# Reading a nanobody interface, mutant by mutant

Our starting design is a 122-residue nanobody modelled against a DUF3558 domain-containing protein from *Amycolatopsis*. Nothing here comes from the lab: structures and outcomes alike are computed predictions.

Target: MLAPKVSQPLTNTAPYVTDPCSALPISEIEKVGGKVKGTSIAESIVGKSCQWTFDGSTGNVSGGFYAGNKRGLNSLYLENQAGRLSTFQPHAPVEGYPAVVYSAGDEGAGSCALAVGVRDDLTYTVNTQLRTGNPALADPCKMAEQIAAAEITRLKAAS

Starting design: QVQLQESGGGLVQAGGSLRLSCAASGRTSSIIAMGWFRQAPGKEREFVAAVVRSSGTTYNADSVKGRFTISRDNAKNTVSLQMNSLKPEDTAVYYCAASTKKIALVYYFDYWGQGTQVTVSS

Predicted starting complex, target first:
């Protein structure tokens, strides 16, 4: 295992694995990205995410628990070792949990992918796709950090 | 727009085999991956298997690894799922899905078929 171990695994994630839009109220997203026009569930190989689409065509952000691969952050460490990532940046802990900012290399300037290891086998991952007019455009990774911190704070409070 | 049509579902005894097929039509040039999800009664829809159109790379959920094999025919815009060693737990509606976008290593499935029932009896 190349990734840092998660010393205090979150245990109350299951409802939000299956219903990621219930993980955060829209007001938490609006604090950092402006008015939300809509939400939807995005399905992927690695799990379900909530996509919050911003008003004014200023982009979107998604957040979800990537339960599908069961390797948590270690999947990104393995991808980096294999040379499949353009960037790989271990990030300062988010609410005490290890994190990585990464890219595959074809993302735009308003993009940030931040994965936070909440268990050895699970990440909460935030992806931004911001466009001109979004208040977070100058620092998309700060938005991702704030959203991940908000989710982890809520789960800690509920446990 | 992409349309997906599944076929091959049915009733089979435990230990048996079934082959699902899915044909894509419409704007199929935008498809970058195709796959299968399933939904058992009272459960959330879950990923089963997928194949990347350009590379042929396959992904399988752990619960079906070694038993299910996904394959593609790019010329016909079809995918098939060979399901072997079937168990009652595999009983579900199986949905074909297509992805037209990839973000940060993740394929997102944005087109869905109507589903085909697979029932595995003991």
């Amino acid at each position: 295992m190349l990734a840092p171990k998660v010393s205090q695994p979150l245990t109350n994630t299951a409802p939000y694995v299956t219903d990621p839009c219930s993980a955060l109220p829209i007001s938490e997203i609006e604090k950092v990205g402006g008015k939300v026009k809509g939400t939807s569930i995005a399905e992927s190989i690695v799990g379900k995410s909530c996509q919050w689409t911003f008003d004014g065509s200023t982009g979107n952000v998604s957040g979800g628990f990537y339960a599908g691969n069961k390797r948590g952050l270690n999947s990104l460490y393995l991808e980096n070792q294999a040379g499949r990532l353009s960037t790989f940046q271990p990030h300062a802990p988010v609410e005490g949990y290890p994190a990585v900012v990464y890219s595959a290399g074809d993302e735009g300037a308003g993009s940030c992918a931040l994965a936070v290891g909440v268990r050895d086998d699970l990440t909460y991952t935030v992806n931004t796709q911001l466009r001109t007019g979004n208040p977070a455009l100058a620092d998309p990774c700060k938005m991702a950090e704030q959203i991940a911190a908000a989710e982890i704070t809520r789960l800690k409070a509920a446990s | 727009q992409v349309q997906l049509q599944e076929s091959g579902g049915g009733l089979v005894q435990a230990g048996g085999s079934l082959r699902l097929s899915c044909a894509a039509s419409g704007r199929t040039s935008s498809i970058i991956a195709m796959g299968w999800f399933r939904q058992a009664p009272g459960k959330e829809r879950e990923f089963v298997a997928a194949v990347v159109r350009s590379s042929g790379t396959t992904y399988n959920a752990d619960s079906v690894k070694g038993r299910f094999t996904i394959s593609r025919d790019n010329a016909k815009n079809t995918v098939s799922l060979q399901m072997n060693s079937l168990k009652p737990e595999d009983t579900a509606v199986y949905y074909c899905a297509a992805s037209t976008k990839k973000i940060a290593l993740v394929y997102y499935f944005d087109y869905w078929g109507q589903g085909t029932q697979v029932t595995v009896s003991s």

The nanobody sits along a target strand and the loop that follows it, target A42 to V46. Binder F109 makes a backbone-to-backbone hydrogen bond with target E43, which also forms a salt bridge with binder R45. Binder F47, A50 and Y59 gather around target I45, while CDR3 residues 103 to 108 lay mostly hydrophobic side chains across the neighbouring surface.

Each mutant is built on the current lead, initially the starting design, and compared with it. Residues belong to the binder unless marked as the target's.

## CDR2 and the middle of CDR3

Gain, loss or no change from Y59->G/L105->I?

Prediction: Loss. Glycine gives up the tyrosine's contact with target I45. L105 reaches target E79, L85 and A104, whereas isoleucine, which branches closer to the backbone, keeps only target L85. Either loss of packing could be responsible.

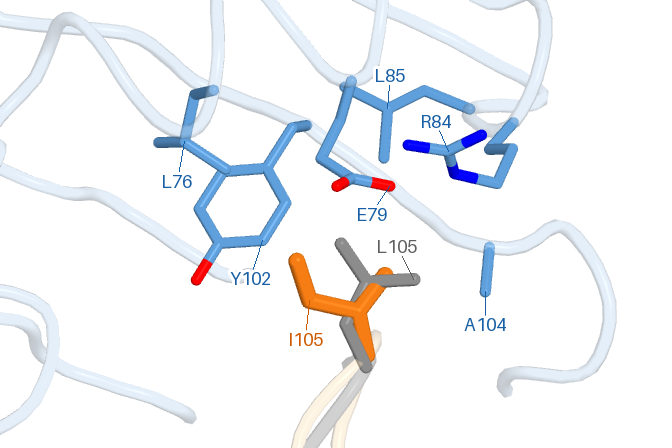
L105->I near target E79, L85 and A104, with the old side chain gray, the new one orange and target residues blue. Here and below, any dashes link polar atoms that lie close in one sampled model; the discussion ignores those that don't recur across predictions.

Is the A104->Y/Y108->N mutant worse at binding than the current lead?

Prediction: Yes, far worse. A104 touches only target Y102, while tyrosine reaches further and hydrogen-bonds to target S111 and the backbone of target C112 and T128. Meanwhile, N108 only grazes the strand, losing the ring's packing against target A42 and S44 and its hydrogen bond to target Y66. The missing ring may outweigh the new contacts, or tyrosine may fit poorly at 104.

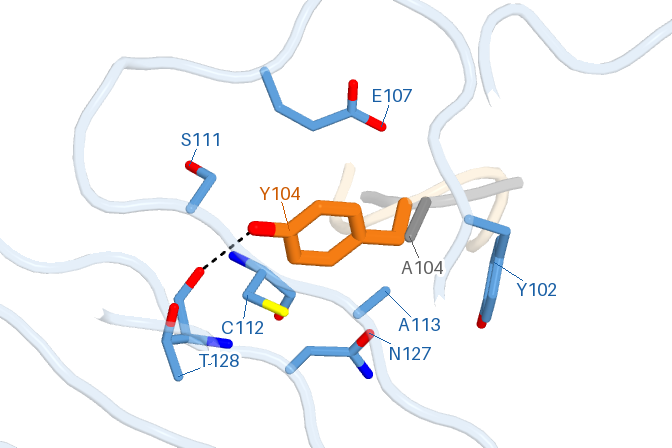
A104->Y among target Y102, S111, C112 and T128.

What does S54->R/A104->G do to binding strength?

Prediction: It decreases. Position 54, in CDR2, has no lasting target contact with either side chain. Glycine at 104 removes the methyl group resting on target Y102 and may loosen the loop, making it the likelier cause.

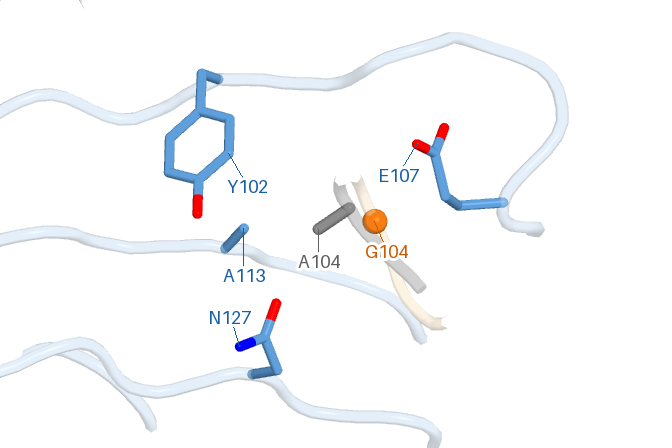
A104->G beside target Y102, E107 and A113.

Does Y59->I/I103->L improve binding to the target?

Prediction: No, it's roughly neutral, and the lead stays. I59 still meets target I45, and L103 keeps target Q129 while adding target E107. Both positions seem to tolerate another sizeable hydrophobic side chain.

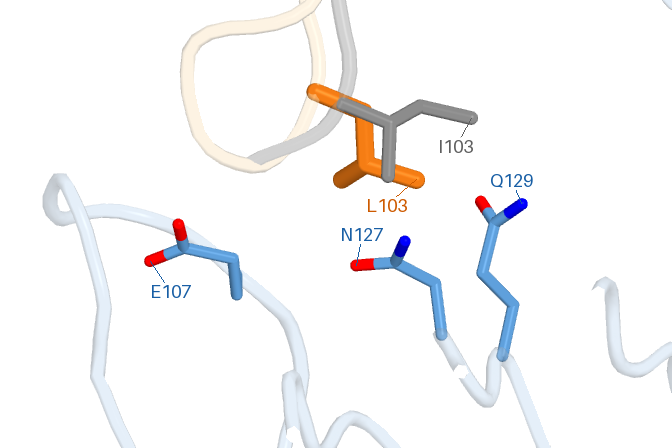
I103->L beside target E107, N127 and Q129.

Does Y59->A/A104->M improve the fit at the interface?

Prediction: No, binding worsens sharply. The mutant cannot be placed reliably on the target, so there are no new contacts to read. Less cover for target I45 and crowding near target Y102 are both plausible.

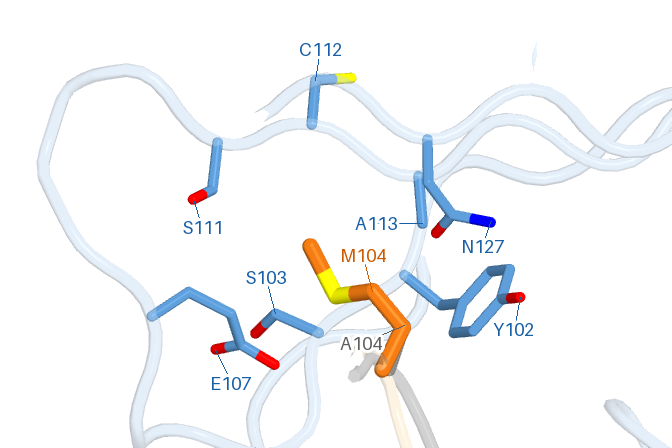
A104->M with target Y102, E107 and A113.

## CDR3 along the target's strands

Is V106->N/F109->R a gain, a loss or neither?

Prediction: A large loss. In the lead, V106 lies against target V46 and Y66, and F109 against target S44 and I45. The mutant's placement is too uncertain to interpret, but polar and charged replacements probably suit this largely nonpolar patch badly.

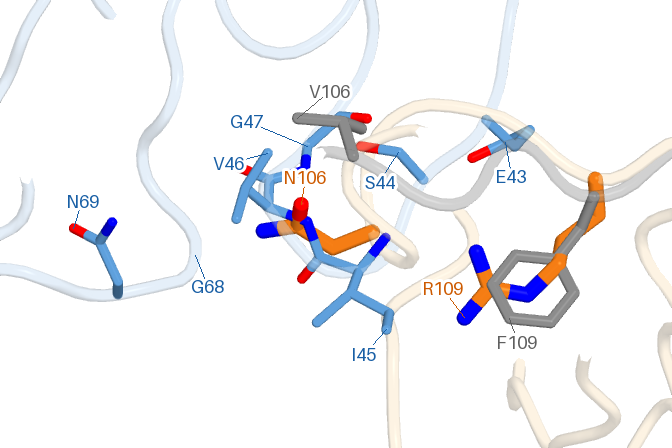
V106->N/F109->R laid onto the earlier design's pose, near target E43, S44, I45 and V46.

Does S29->F/K101->R bind worse than the current lead?

Prediction: No, it's better, and it becomes the current lead. K101 only brushes target Q51, whereas arginine, with its longer reach and several donors, hydrogen-bonds to it. Position 29, in CDR1, makes no stable contact before or after.

Elsewhere, E44 gains a salt bridge with target K48 and I103 reaches target N127, while F37, R45 and Y107 each give up a contact. Arginine offers the more visible explanation, though neither mutation is tested alone.

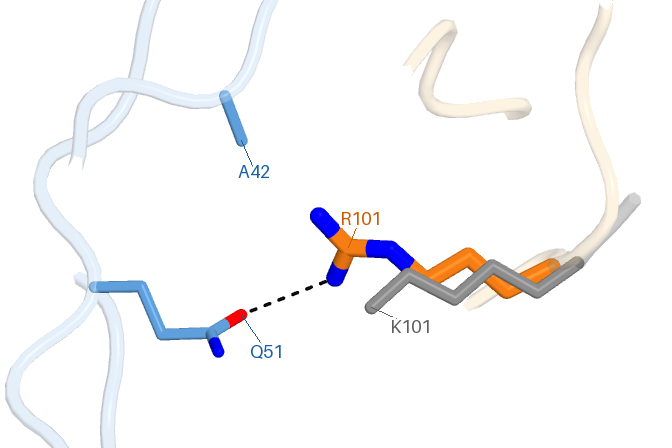
K101->R beside target A42 and Q51.

How does R101->K/I103->P affect binding strength?

Prediction: It decreases. Going back to lysine loses the hydrogen bond to target Q51, and proline only skims target N127 and Q129, where isoleucine sits snugly. The salt bridge from E44 to target K48 also disappears.

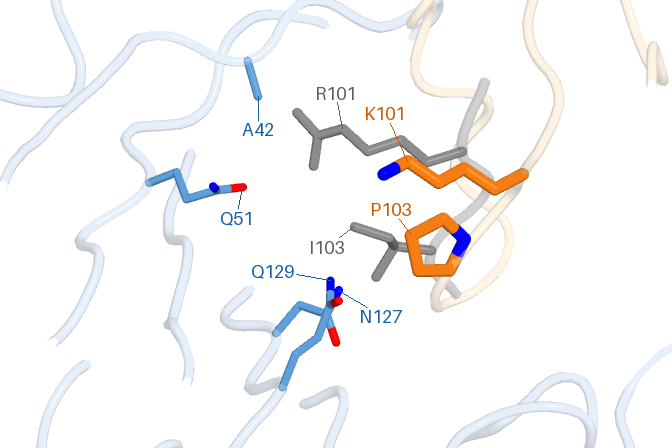
R101->K/I103->P with target Q51, N127 and Q129.

Does I103->P/A104->G help the nanobody bind?

Prediction: No, it makes binding worse. Proline again makes scant contact with target N127 and Q129, while G104 trades packing against target Y102 for a backbone hydrogen bond. This loss comes with R101 retained, which adds to the suspicion that proline suits 103 poorly.

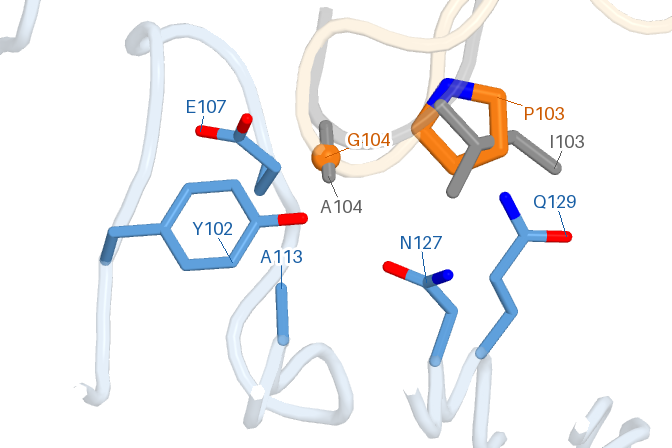
I103->P/A104->G with target Y102, N127 and Q129.

Does I103->F/L105->H make the surfaces more complementary?

Prediction: No, binding is much worse. F103 keeps the old contacts and adds target E107 and S111. H105, however, leaves target E79, L85 and A104 for target Y102. Losing leucine's hydrophobic fit may cost more than the larger side chain at 103 can repay.

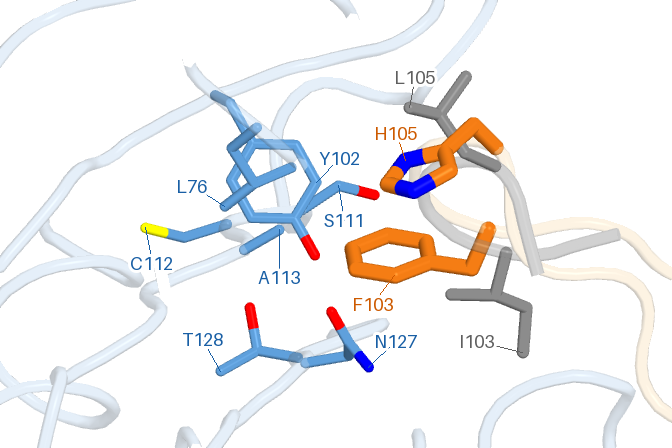
I103->F/L105->H near target Y102, S111 and N127.

Gain, loss or no change from R101->L/Y107->H?

Prediction: Loss. Leucine's side chain cannot hydrogen-bond to target Q51, and E44 loses its salt bridge with target K48. Either ring at 107 makes only glancing contact with target E43 to I45, so the evidence leans toward 101 as the cause.

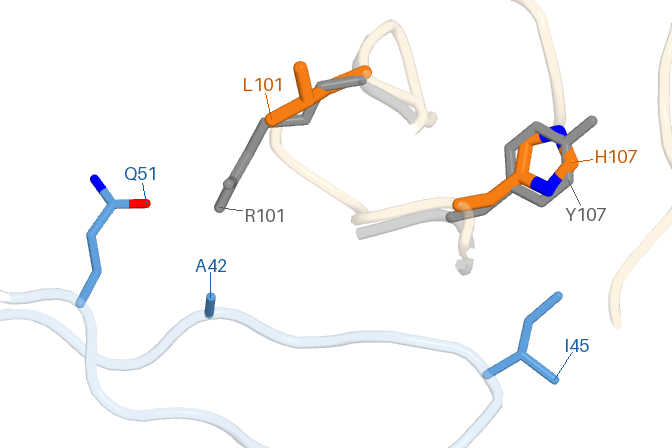
R101->L/Y107->H with target A42, I45 and Q51.

## Around target A42, S44 and I45

Is Y59->W/Y108->F a weaker binder than the current lead?

Prediction: No, it's better, and both mutations join the lead. W59 keeps the contact with target I45, perhaps covering it better with its broader ring. F108 still rests on target A42 and S44 but lacks the hydroxyl to bond with target Y66. That bond appears dispensable, although the gain cannot be assigned to either mutation.

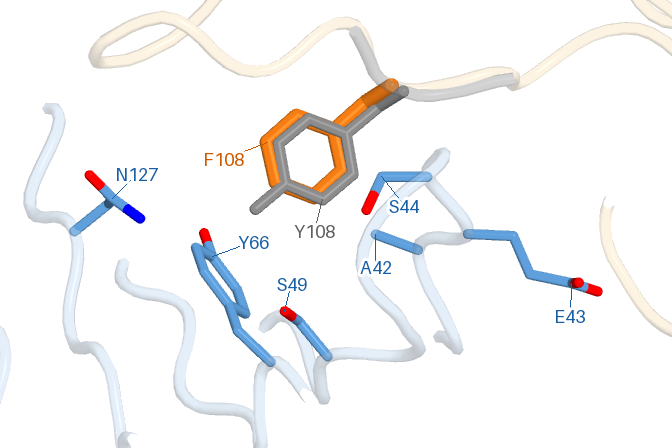
Y108->F beside target A42, S44 and Y66.

What is the impact of R101->S/F108->L on binding strength?

Prediction: It falls steeply. The short serine loses touch with target Q51, and leucine scarcely meets the strand where phenylalanine lies. Both changes plausibly weaken the hold on this part of the target.

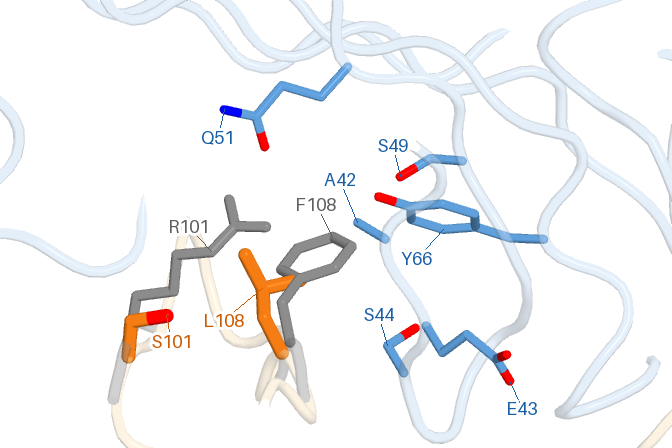
R101->S/F108->L with target A42, S44 and Q51.

Does V106->P/F108->L improve binding?

Prediction: No, it makes binding far worse. Proline keeps valine's contacts and adds target S44, but L108 loses target A42. Further away, R45 loses its salt bridge with target E43, and L105 slips off target L85 and A104. Proline's rigid backbone may be shifting the loop.

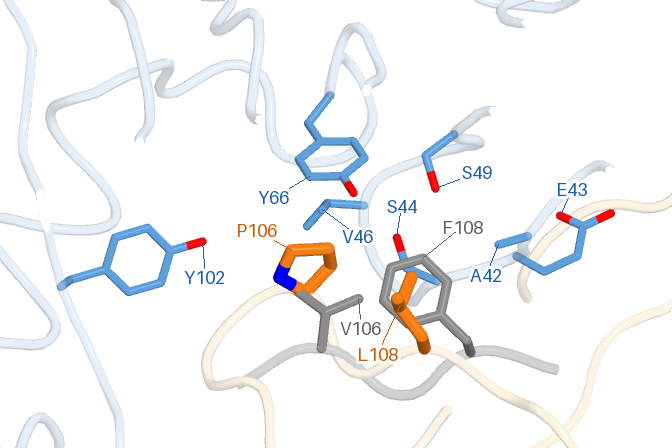
V106->P/F108->L near target A42, S44, V46 and Y66.

Does Y107->I/F108->L give a better fit to the target?

Prediction: No, binding worsens greatly. Position 107 remains peripheral, and L108 only brushes target E43 and S44. Contacts from E44 to target K48 and from L105 to target E79 also go. Every mutant carrying L108 fares badly, suggesting that a flat ring matters here, though each has a second mutation.

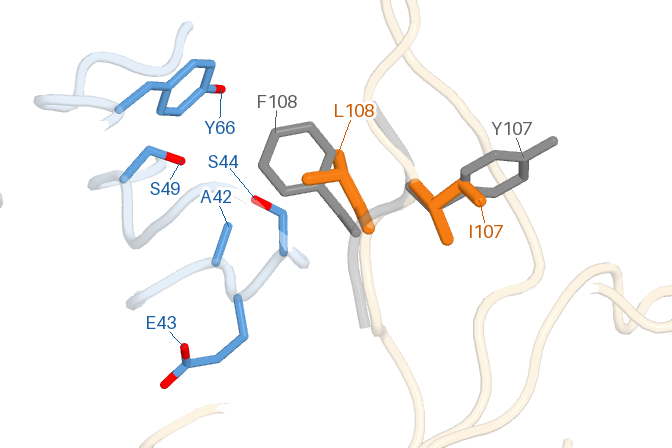
Y107->I/F108->L beside target A42, E43 and S44.

## The whole interface

The best design overall carries S29->F/Y59->W/K101->R/Y108->F. It is predicted to bind better than the start, with a confidently modelled interface.

Final design: QVQLQESGGGLVQAGGSLRLSCAASGRTFSIIAMGWFRQAPGKEREFVAAVVRSSGTTWNADSVKGRFTISRDNAKNTVSLQMNSLKPEDTAVYYCAASTRKIALVYFFDYWGQGTQVTVSS

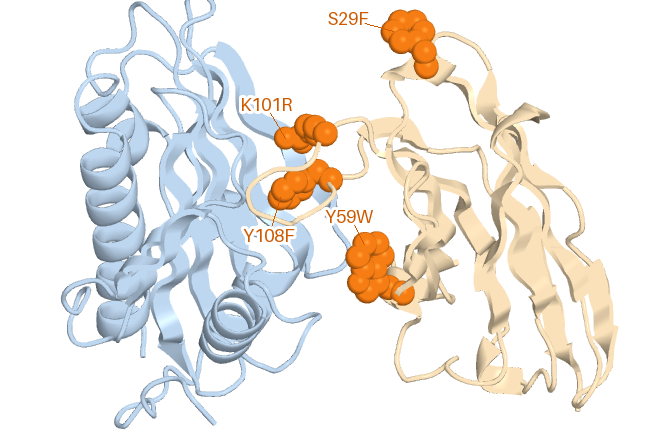
The final complex, with the target pale blue, the binder pale orange and side chains that differ from the start as orange spheres.

What does this target want from a binder? The mutations come in pairs, so preferences at single positions are inferences. The predictions favor an aromatic ring at 108 against target A42 and S44, a large hydrophobic residue at 59 over target I45, and arginine at 101 reaching target Q51. F29 accompanies that arginine without an evident interface role.

Along CDR3, they favor isoleucine or leucine at 103, alanine at 104, leucine at 105, valine at 106 and phenylalanine at 109. The best design also keeps target E43 paired with both R45 and the F109 backbone.

They disfavor trimming 59 to glycine or alanine, removing the ring at 108, putting polar side chains at 105, 106 or 109, and introducing proline or glycine into the middle of CDR3. Extra contacts at one position are no assurance of better predicted binding when existing packing is lost at another.